# Lecture notes: a minibinder against a Fis family transcriptional regulator

The target is a Fis family transcriptional regulator from Paraburkholderia: MLDPYNIGVCAELEIIAGMPVSKKTVSSRKAVQSRQSKRLFLPLARENAEKVVLRCRMALESIRRGDGDRTAADLMASTLLLTTFLTEAGHGLLPMSLLEETERMLFDTLNTGVQTGVWVFAEPLIRSLMTVVNEHDRQLRETRLRVVIEASARLDRYIDRQKAGAA

The starting minibinder, and the first baseline, is: MSSYRELARDIARLLADEFKKNPGKSLNKIIEEELKSGNPSFRKAYERIRKKYGKKLEDILERFDS

This is the structural model for those sequences.
């Protein structure tokens, strides 16, 4: 499954975690930790947010062309769930009713795709997903990284529960 | 901004097929290779986007590939 947040969030976390591990003075370690902590209060770097969203738009375009597959569908599901989690955390402009209806349509489509191998998205679902991707773009540019990381962790737990339930 | 959103959508329409084949590949490399192959439909679409967005296209591709 392609996870756009892991790509972008991993890049930000890699920069933070990639600071030298050498045993420097206590003062030097505190300065490094302080800079890393401050980045959590800022949104994702512009280029990382742009990468995530452009990948989402490419996947949705494949779906629009009738070339959708499990990977594109999973990316749309991850994007929708993260948008929803960020909205529930107070960082959304879309009505929850729109997100809930989009979720119903999407998961019906996913269930059909898993059972039949046919990954066809109805036009109303495609239109709703375009709206969701636009909102997600805004969320990534405006929401503090800490909140985005928490939403991503919530998604990871959701996915883990789905895997455990299937086993 | 609306023009950035439109640019990103136009890039996705231009490149989605080739990017799907190689998701780790540089978008500038995809463009170079498609232009070199002599695909007239791709060239026409790319030139339309380049004319419409100018430097903004170069900037977003560079940021994505960085």
């Amino acid at each position: 499954m392609l996870d756009p947040y892991n790509i972008g969030v991993c890049a930000e976390l890699e920069i933070i975690a990639g600071m030298p591990v050498s045993k420097k003075t206590v003062s030097s370690r505190k300065a490094v930790q302080s800079r890393q902590s401050k980045r959590l209060f800022l949104p994702l770097a512009r280029e990382n947010a742009e990468k995530v969203v452009l990948r989402c738009r490419m996947a949705l375009e494949s779906i629009r062309r009738g070339d959708g597959d499990r990977t594109a569908a999973d990316l749309m599901a991850s994007t929708l769930l993260l948008t929803t989690f960020l909205t529930e955390a107070g960082h959304g402009l879309l009505p929850m009713s729109l997100l809930e209806e989009t979720e119903r349509m999407l998961f019906d489509t996913l269930n059909t795709g898993v059972q039949t191998g046919v990954w066809v998205f109805a036009e109303p679902l495609i239109r709703s997903l375009m709206t969701v991707v636009n909102e997600h773009d805004r969320q990534l540019r405006e929401t503090r990284l800490r909140v985005v990381i928490e939403a991503s962790a919530r998604l990871d737990r959701y996915i883990d529960r789905q895997k455990a339930g299937a086993a | 901004m609306s023009s950035y959103r439109e640019l990103a959508r136009d890039i996705a329409r231009l490149l989605a097929d080739e990017f799907k084949k190689n998701p780790g590949k540089s978008l500038n490399k995809i463009i170079e290779e498609e232009l070199k192959s002599g695909n007239p439909s791709f060239r026409k679409a790319y030139e339309r986007i380049r004319k419409k967005y100018g430097k903004k296209l170069e900037d977003i591709l560079e940021r994505f590939d960085s």

Every structure here, and every gain, loss or lack of change in binding, is a computed estimate, not a laboratory measurement.

## Helix 1 meets helix 4

The first mutant, A12V/R63W, is predicted to weaken binding greatly, so the baseline stays. In the baseline, A12 on helix 1 lies against the target's R57 and M58. R63 on helix 4 forms a salt bridge with the target's E50 and rests on E47, though it also sits near the like-charged R46. The mutant's modelled placement is too uncertain to show new contacts. Tryptophan cannot replace arginine's positive charge beside E50, which may contribute, but the two changes are not separated.

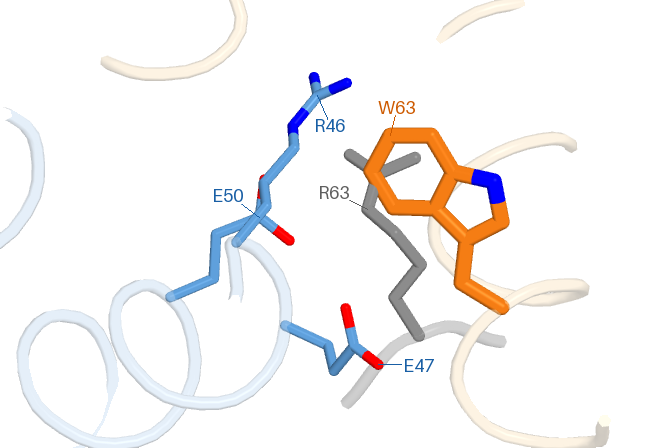
R63W laid onto the earlier design's pose, near target residues R46, E47 and E50, with the old side chain gray, the new one orange and the target's residues blue. In every panel, a dashed line is a polar contact in that particular model; only those that persist from model to model count as bonds in the text.

## The middle of helix 1

R13D/A16F is also predicted to weaken binding by a wide margin, and the baseline is kept. R13 lies against the target's E61, and its backbone hydrogen-bonds to the target's R65. A16, one turn further along, touches M58 and E61. Again the model gives no reliable placement for the new side chains. Aspartate would bring a negative charge towards the acidic E61, a plausible problem, but A16F could equally be responsible.

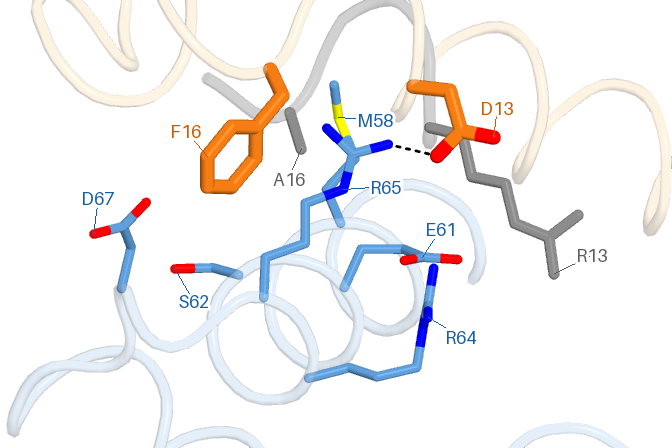
R13D and A16F, with target residues M58, E61, S62, R64, R65 and D67.

The next mutant makes one change, A16S. It is predicted to weaken binding, though less severely than the mutants before it, and is not carried forward. Alanine touches both M58 and E61 of the target; serine keeps E61 and loses M58. The likely reason is polarity: a hydroxyl is a poorer partner for methionine than alanine's methyl group.

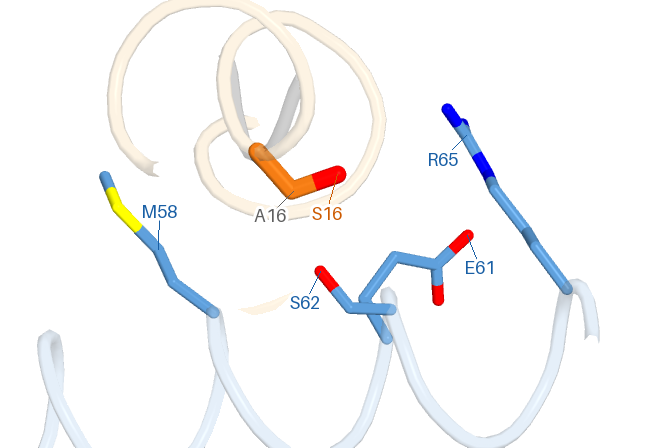
A16S, with target residues M58, E61, S62 and R65.

With A8E, binding is predicted to weaken greatly, and the baseline does not move. A8 makes only light contact with the target's L54 and R57. Glutamate's charge might seem to suit R57, yet the model finds no dependable placement for it. Glutamate is much larger than alanine, so lack of room is a reasonable inference.

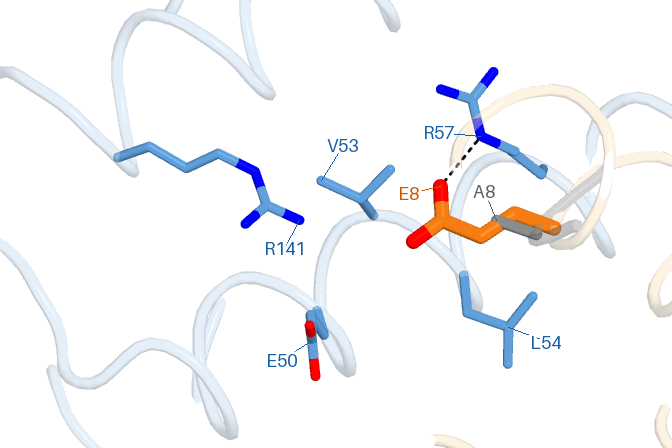
A8E, with target residues E50, V53, L54, R57 and R141.

## The start of helix 1

R5E/I60L is predicted to strengthen binding, and it becomes the new baseline. R5 lies near the start of helix 1, touching the target's N134 but close to two other positive residues, R57 and R141. Glutamate removes that like-charge crowding, which probably helps, even though E5 now sits near the acidic D137. On helix 4, I60 only grazes the target's E50, and L60 has no lasting contact. The credit still belongs to the pair, since neither change is tested alone.

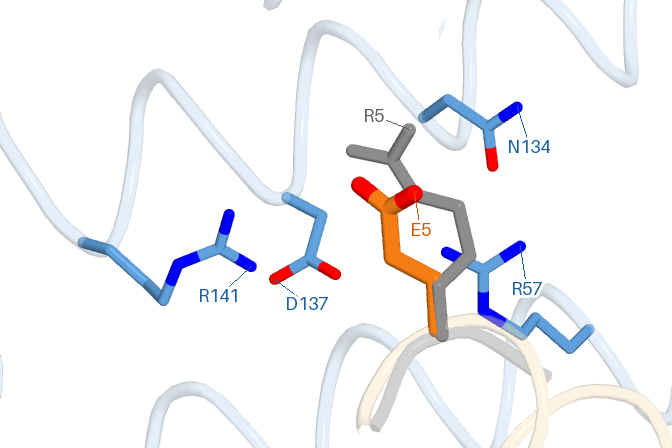
R5E, with target residues R57, N134, D137 and R141.

Y4K/A16Y is predicted to weaken binding greatly; the baseline remains in place. Y4 rests on the target's E50, and A16 on M58 and E61. Neither replacement can be placed with confidence. Lysine's charge should be compatible with E50, so charge at position 4 does not explain the loss. Tyrosine's bulk at position 16 is a more likely cause, though the pair leaves this open.

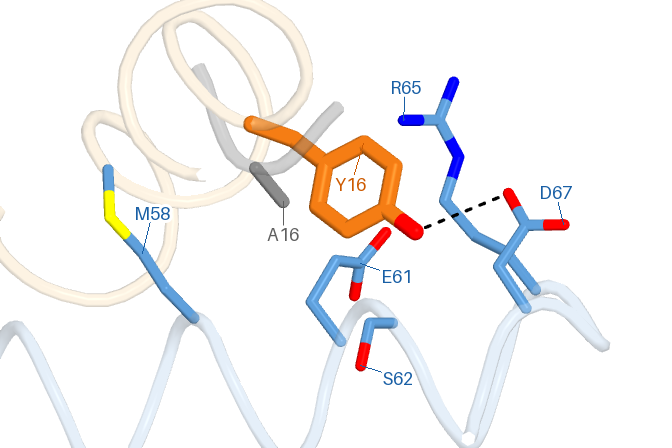
A16Y, with target residues M58, E61, S62, R65 and D67.

R9W, a single change, is predicted to strengthen binding greatly and becomes the baseline. Arginine at this position lies against the target's R57, a residue of the same charge. Tryptophan still covers R57 but also reaches L60, E61, M130 and V133, and hydrogen-bonds to N134. Its large aromatic surface suits the nonpolar L60, M130 and V133, which is the likeliest source of the gain. Nearby, A8 now rests on R57, and R13 forms a salt bridge with E61.

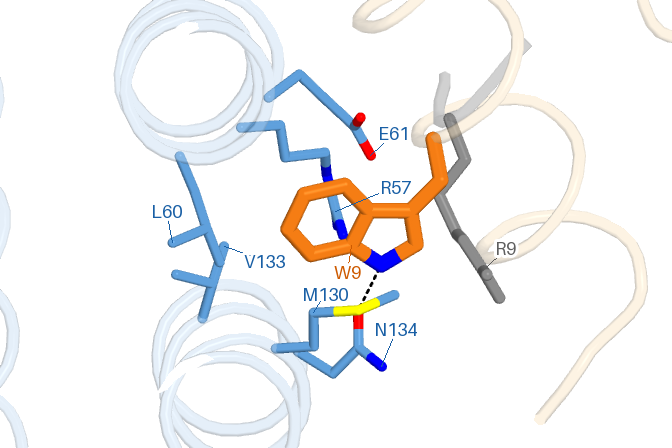
R9W, with target residues R57, L60, E61, M130, V133 and N134.

## The loop after helix 1 and the end of the chain

P23A is predicted to weaken binding by a large amount, leaving the baseline unchanged. P23 sits in the loop between helices 1 and 2 and only brushes the target's I7 and R55. Alanine still brushes I7 but not R55. So small a difference does not explain so large a loss.

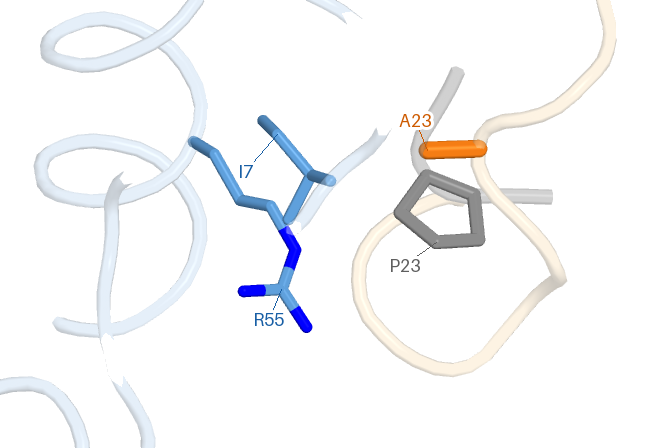
P23A, with target residues I7 and R55.

A12Q/S66N is likewise predicted to weaken binding greatly, and the baseline holds. A12 lies on the target's R57 and M58, while S66, the final residue, lightly touches E47 and K51. The model cannot settle either new side chain. At position 12, glutamine is larger than alanine, as valine was in the first mutant, so tight space is a consistent inference. S66N may also contribute.

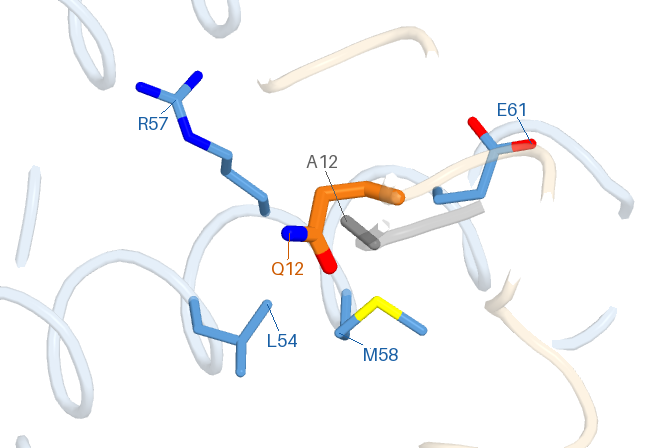
A12Q, with target residues L54, R57, M58 and E61.

## The two ends of helix 1

Y4L, on its own, is predicted to weaken binding greatly, and the baseline stays. In this baseline Y4 hydrogen-bonds to the target's E50 and rests against both E50 and R141. Leucine keeps no steady contact with the target, and R63 on helix 4 loses its contact with R46. Leucine has neither tyrosine's aromatic ring nor its hydroxyl, which probably accounts for the loss.

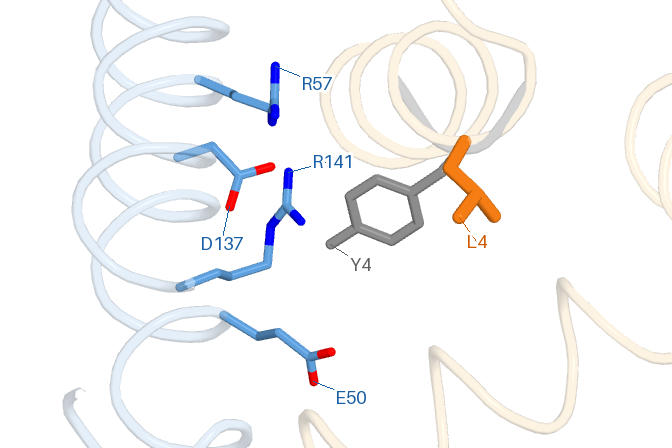
Y4L, with target residues E50, R57, D137 and R141.

F19M/P23R is predicted to weaken binding greatly too, and it is set aside. F19, near the end of helix 1, covers the target's R55, M58, A59, T71, A72 and L75. Methionine keeps only M58. R23 finds no steady contact, the whole binder shifts, and W9 loses E61. Losing phenylalanine's aromatic surface is a likely factor, but P23A alone was also costly, so the blame cannot be assigned.

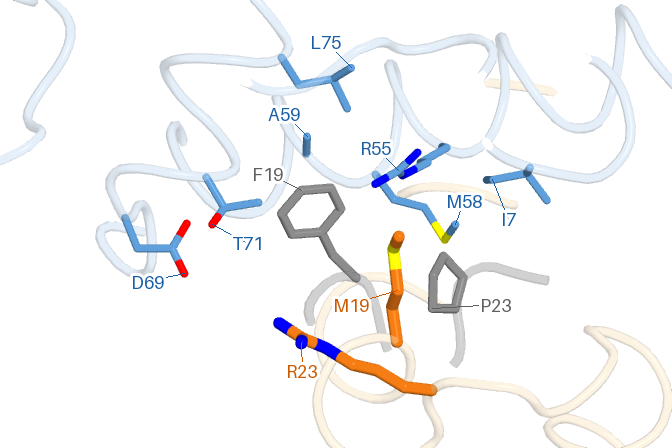
F19M and P23R, with target residues I7, R55, M58, A59, D69, T71 and L75.

## Helix 1 beside R65 and D67

E5T/D17N is predicted to strengthen binding, and it becomes the baseline. E5 rests on the target's N134; threonine only skims N134 and R57. D17 forms a salt bridge with the target's R65 but sits close to the acidic D67. Asparagine gives up the salt bridge and lightly touches S62, R65 and D67. Removing a negative charge near D67 may outweigh the lost salt bridge, although the two changes are not separated.

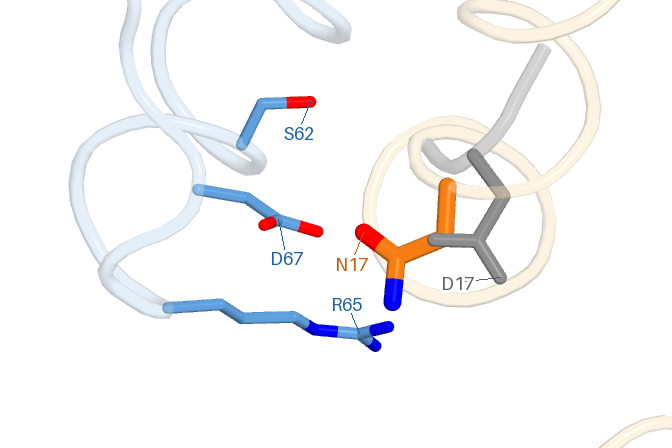
D17N, with target residues S62, R65 and D67.

A16S, now tried on this baseline, is predicted to weaken binding, so the baseline is retained. A16 rests on the target's M58; serine instead touches E61 and S62. As before, the contact with M58 disappears, which fits serine's greater polarity. The backbone hydrogen bonds from R13 to R65 and from S66 to K51 are lost as well.

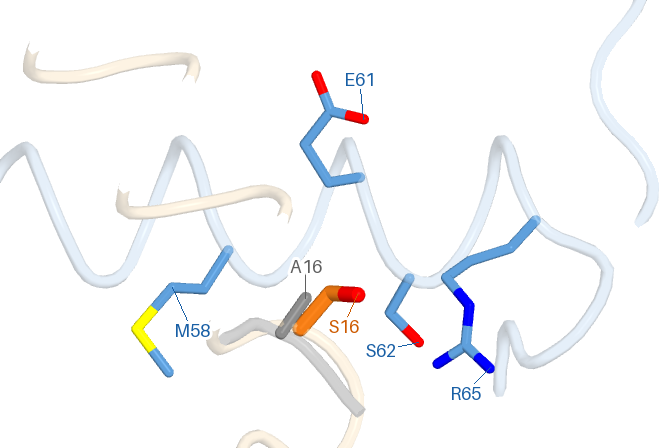
A16S on the newer baseline, with target residues M58, E61, S62 and R65.

T5E/A16S is predicted to leave binding about the same, and the baseline does not change. E5 again rests on the target's N134, and this time S16 keeps its contact with M58. That may be why serine costs less here, but T5E could also be offsetting its cost.

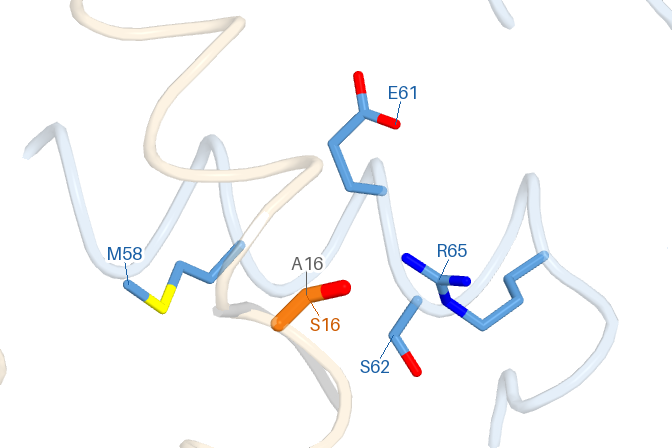
A16S in the mutant that also carries T5E, with target residues M58, E61, S62 and R65.

T5E/N17E is predicted to weaken binding, and the baseline stands. E5 rests on the target's N134, E17 forms a salt bridge with R65, and L27 on helix 2 gains contact with L54. These contacts look favorable, so they do not explain the result. Negative charge returning near D67 is a possible cost, but T5E is also present.

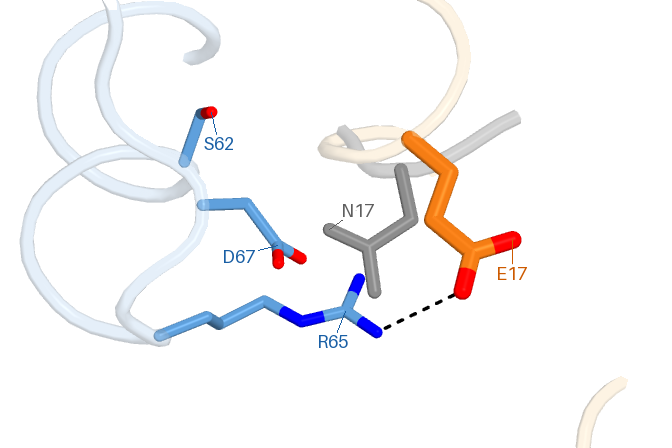
N17E, with target residues S62, R65 and D67.

## The far side of helix 4

L57F/E62D is predicted to make no real difference to binding, and the baseline is kept. Neither residue has a steady contact with the target before or after the change, which fits the neutral result. Small rearrangements appear elsewhere: F64 trades the target's K51 for E50, I11 loses L54, and R13's backbone loses R65.

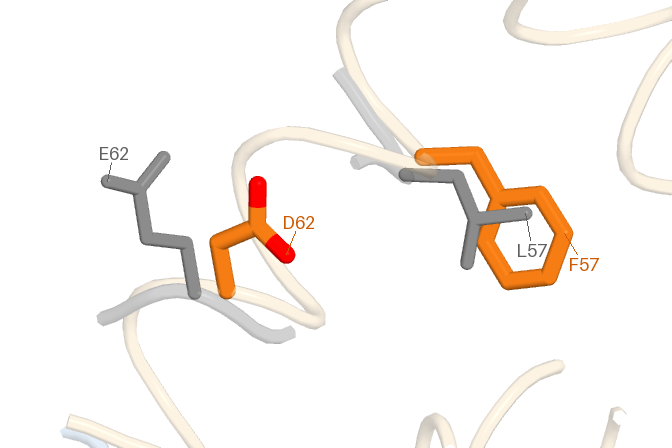
L57F and E62D, with no target residue close enough to be drawn.

## The final design

The best design is the baseline from E5T/D17N. It differs from the start by R5T, R9W, D17N and I60L, and is predicted to bind far more strongly: MSSYTELAWDIARLLANEFKKNPGKSLNKIIEEELKSGNPSFRKAYERIRKKYGKKLEDLLERFDS

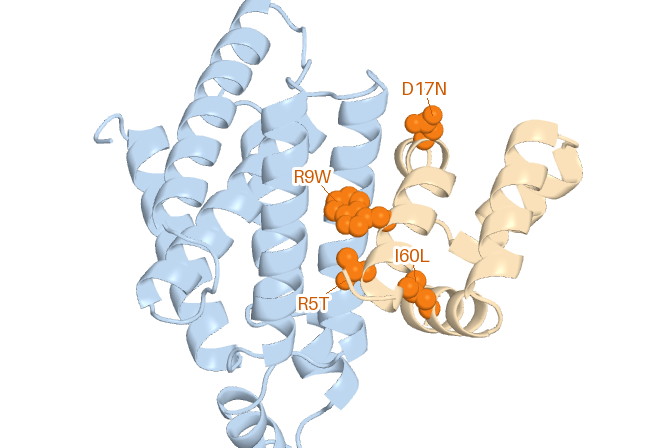
The whole final complex, with the target pale blue, the binder pale orange and the side chains that differ from the start shown as orange spheres.

## What this target wants from a binder

Helix 1 carries most of the interface, and the predictions favor a large aromatic residue at position 9. W9 spans the target's R57, L60, E61, M130 and V133 and hydrogen-bonds to N134; it is the clearest gain because it was tested alone. Position 4 favors tyrosine, which meets E50 and R141. Phenylalanine is the safer choice at position 19, over R55 and M58, though its replacement was tested only alongside P23R.

Positions 8, 12 and 16 favor alanine. Larger side chains there are predicted to do badly, although only A8E was tested alone. Serine at 16 costs less, and seems to cost most when contact with M58 is lost.

Charge needs matching to each neighbor. Position 5 sits near R57 and R141, so arginine is best avoided; threonine is in the best design, and glutamate is a possible alternative. At position 17, near both R65 and D67, neutral asparagine is favored over an acid, with some doubt because position 5 changed at the same time. R13 pairs with E61, K20 with D69 and R63 with E50. These basic residues are worth keeping, though K20 was never varied and the others were changed only in pairs.

Finally, keep P23, even though its contacts do not show why it matters. Positions 57 and 62 face away from the target, and the changes tried there gain nothing.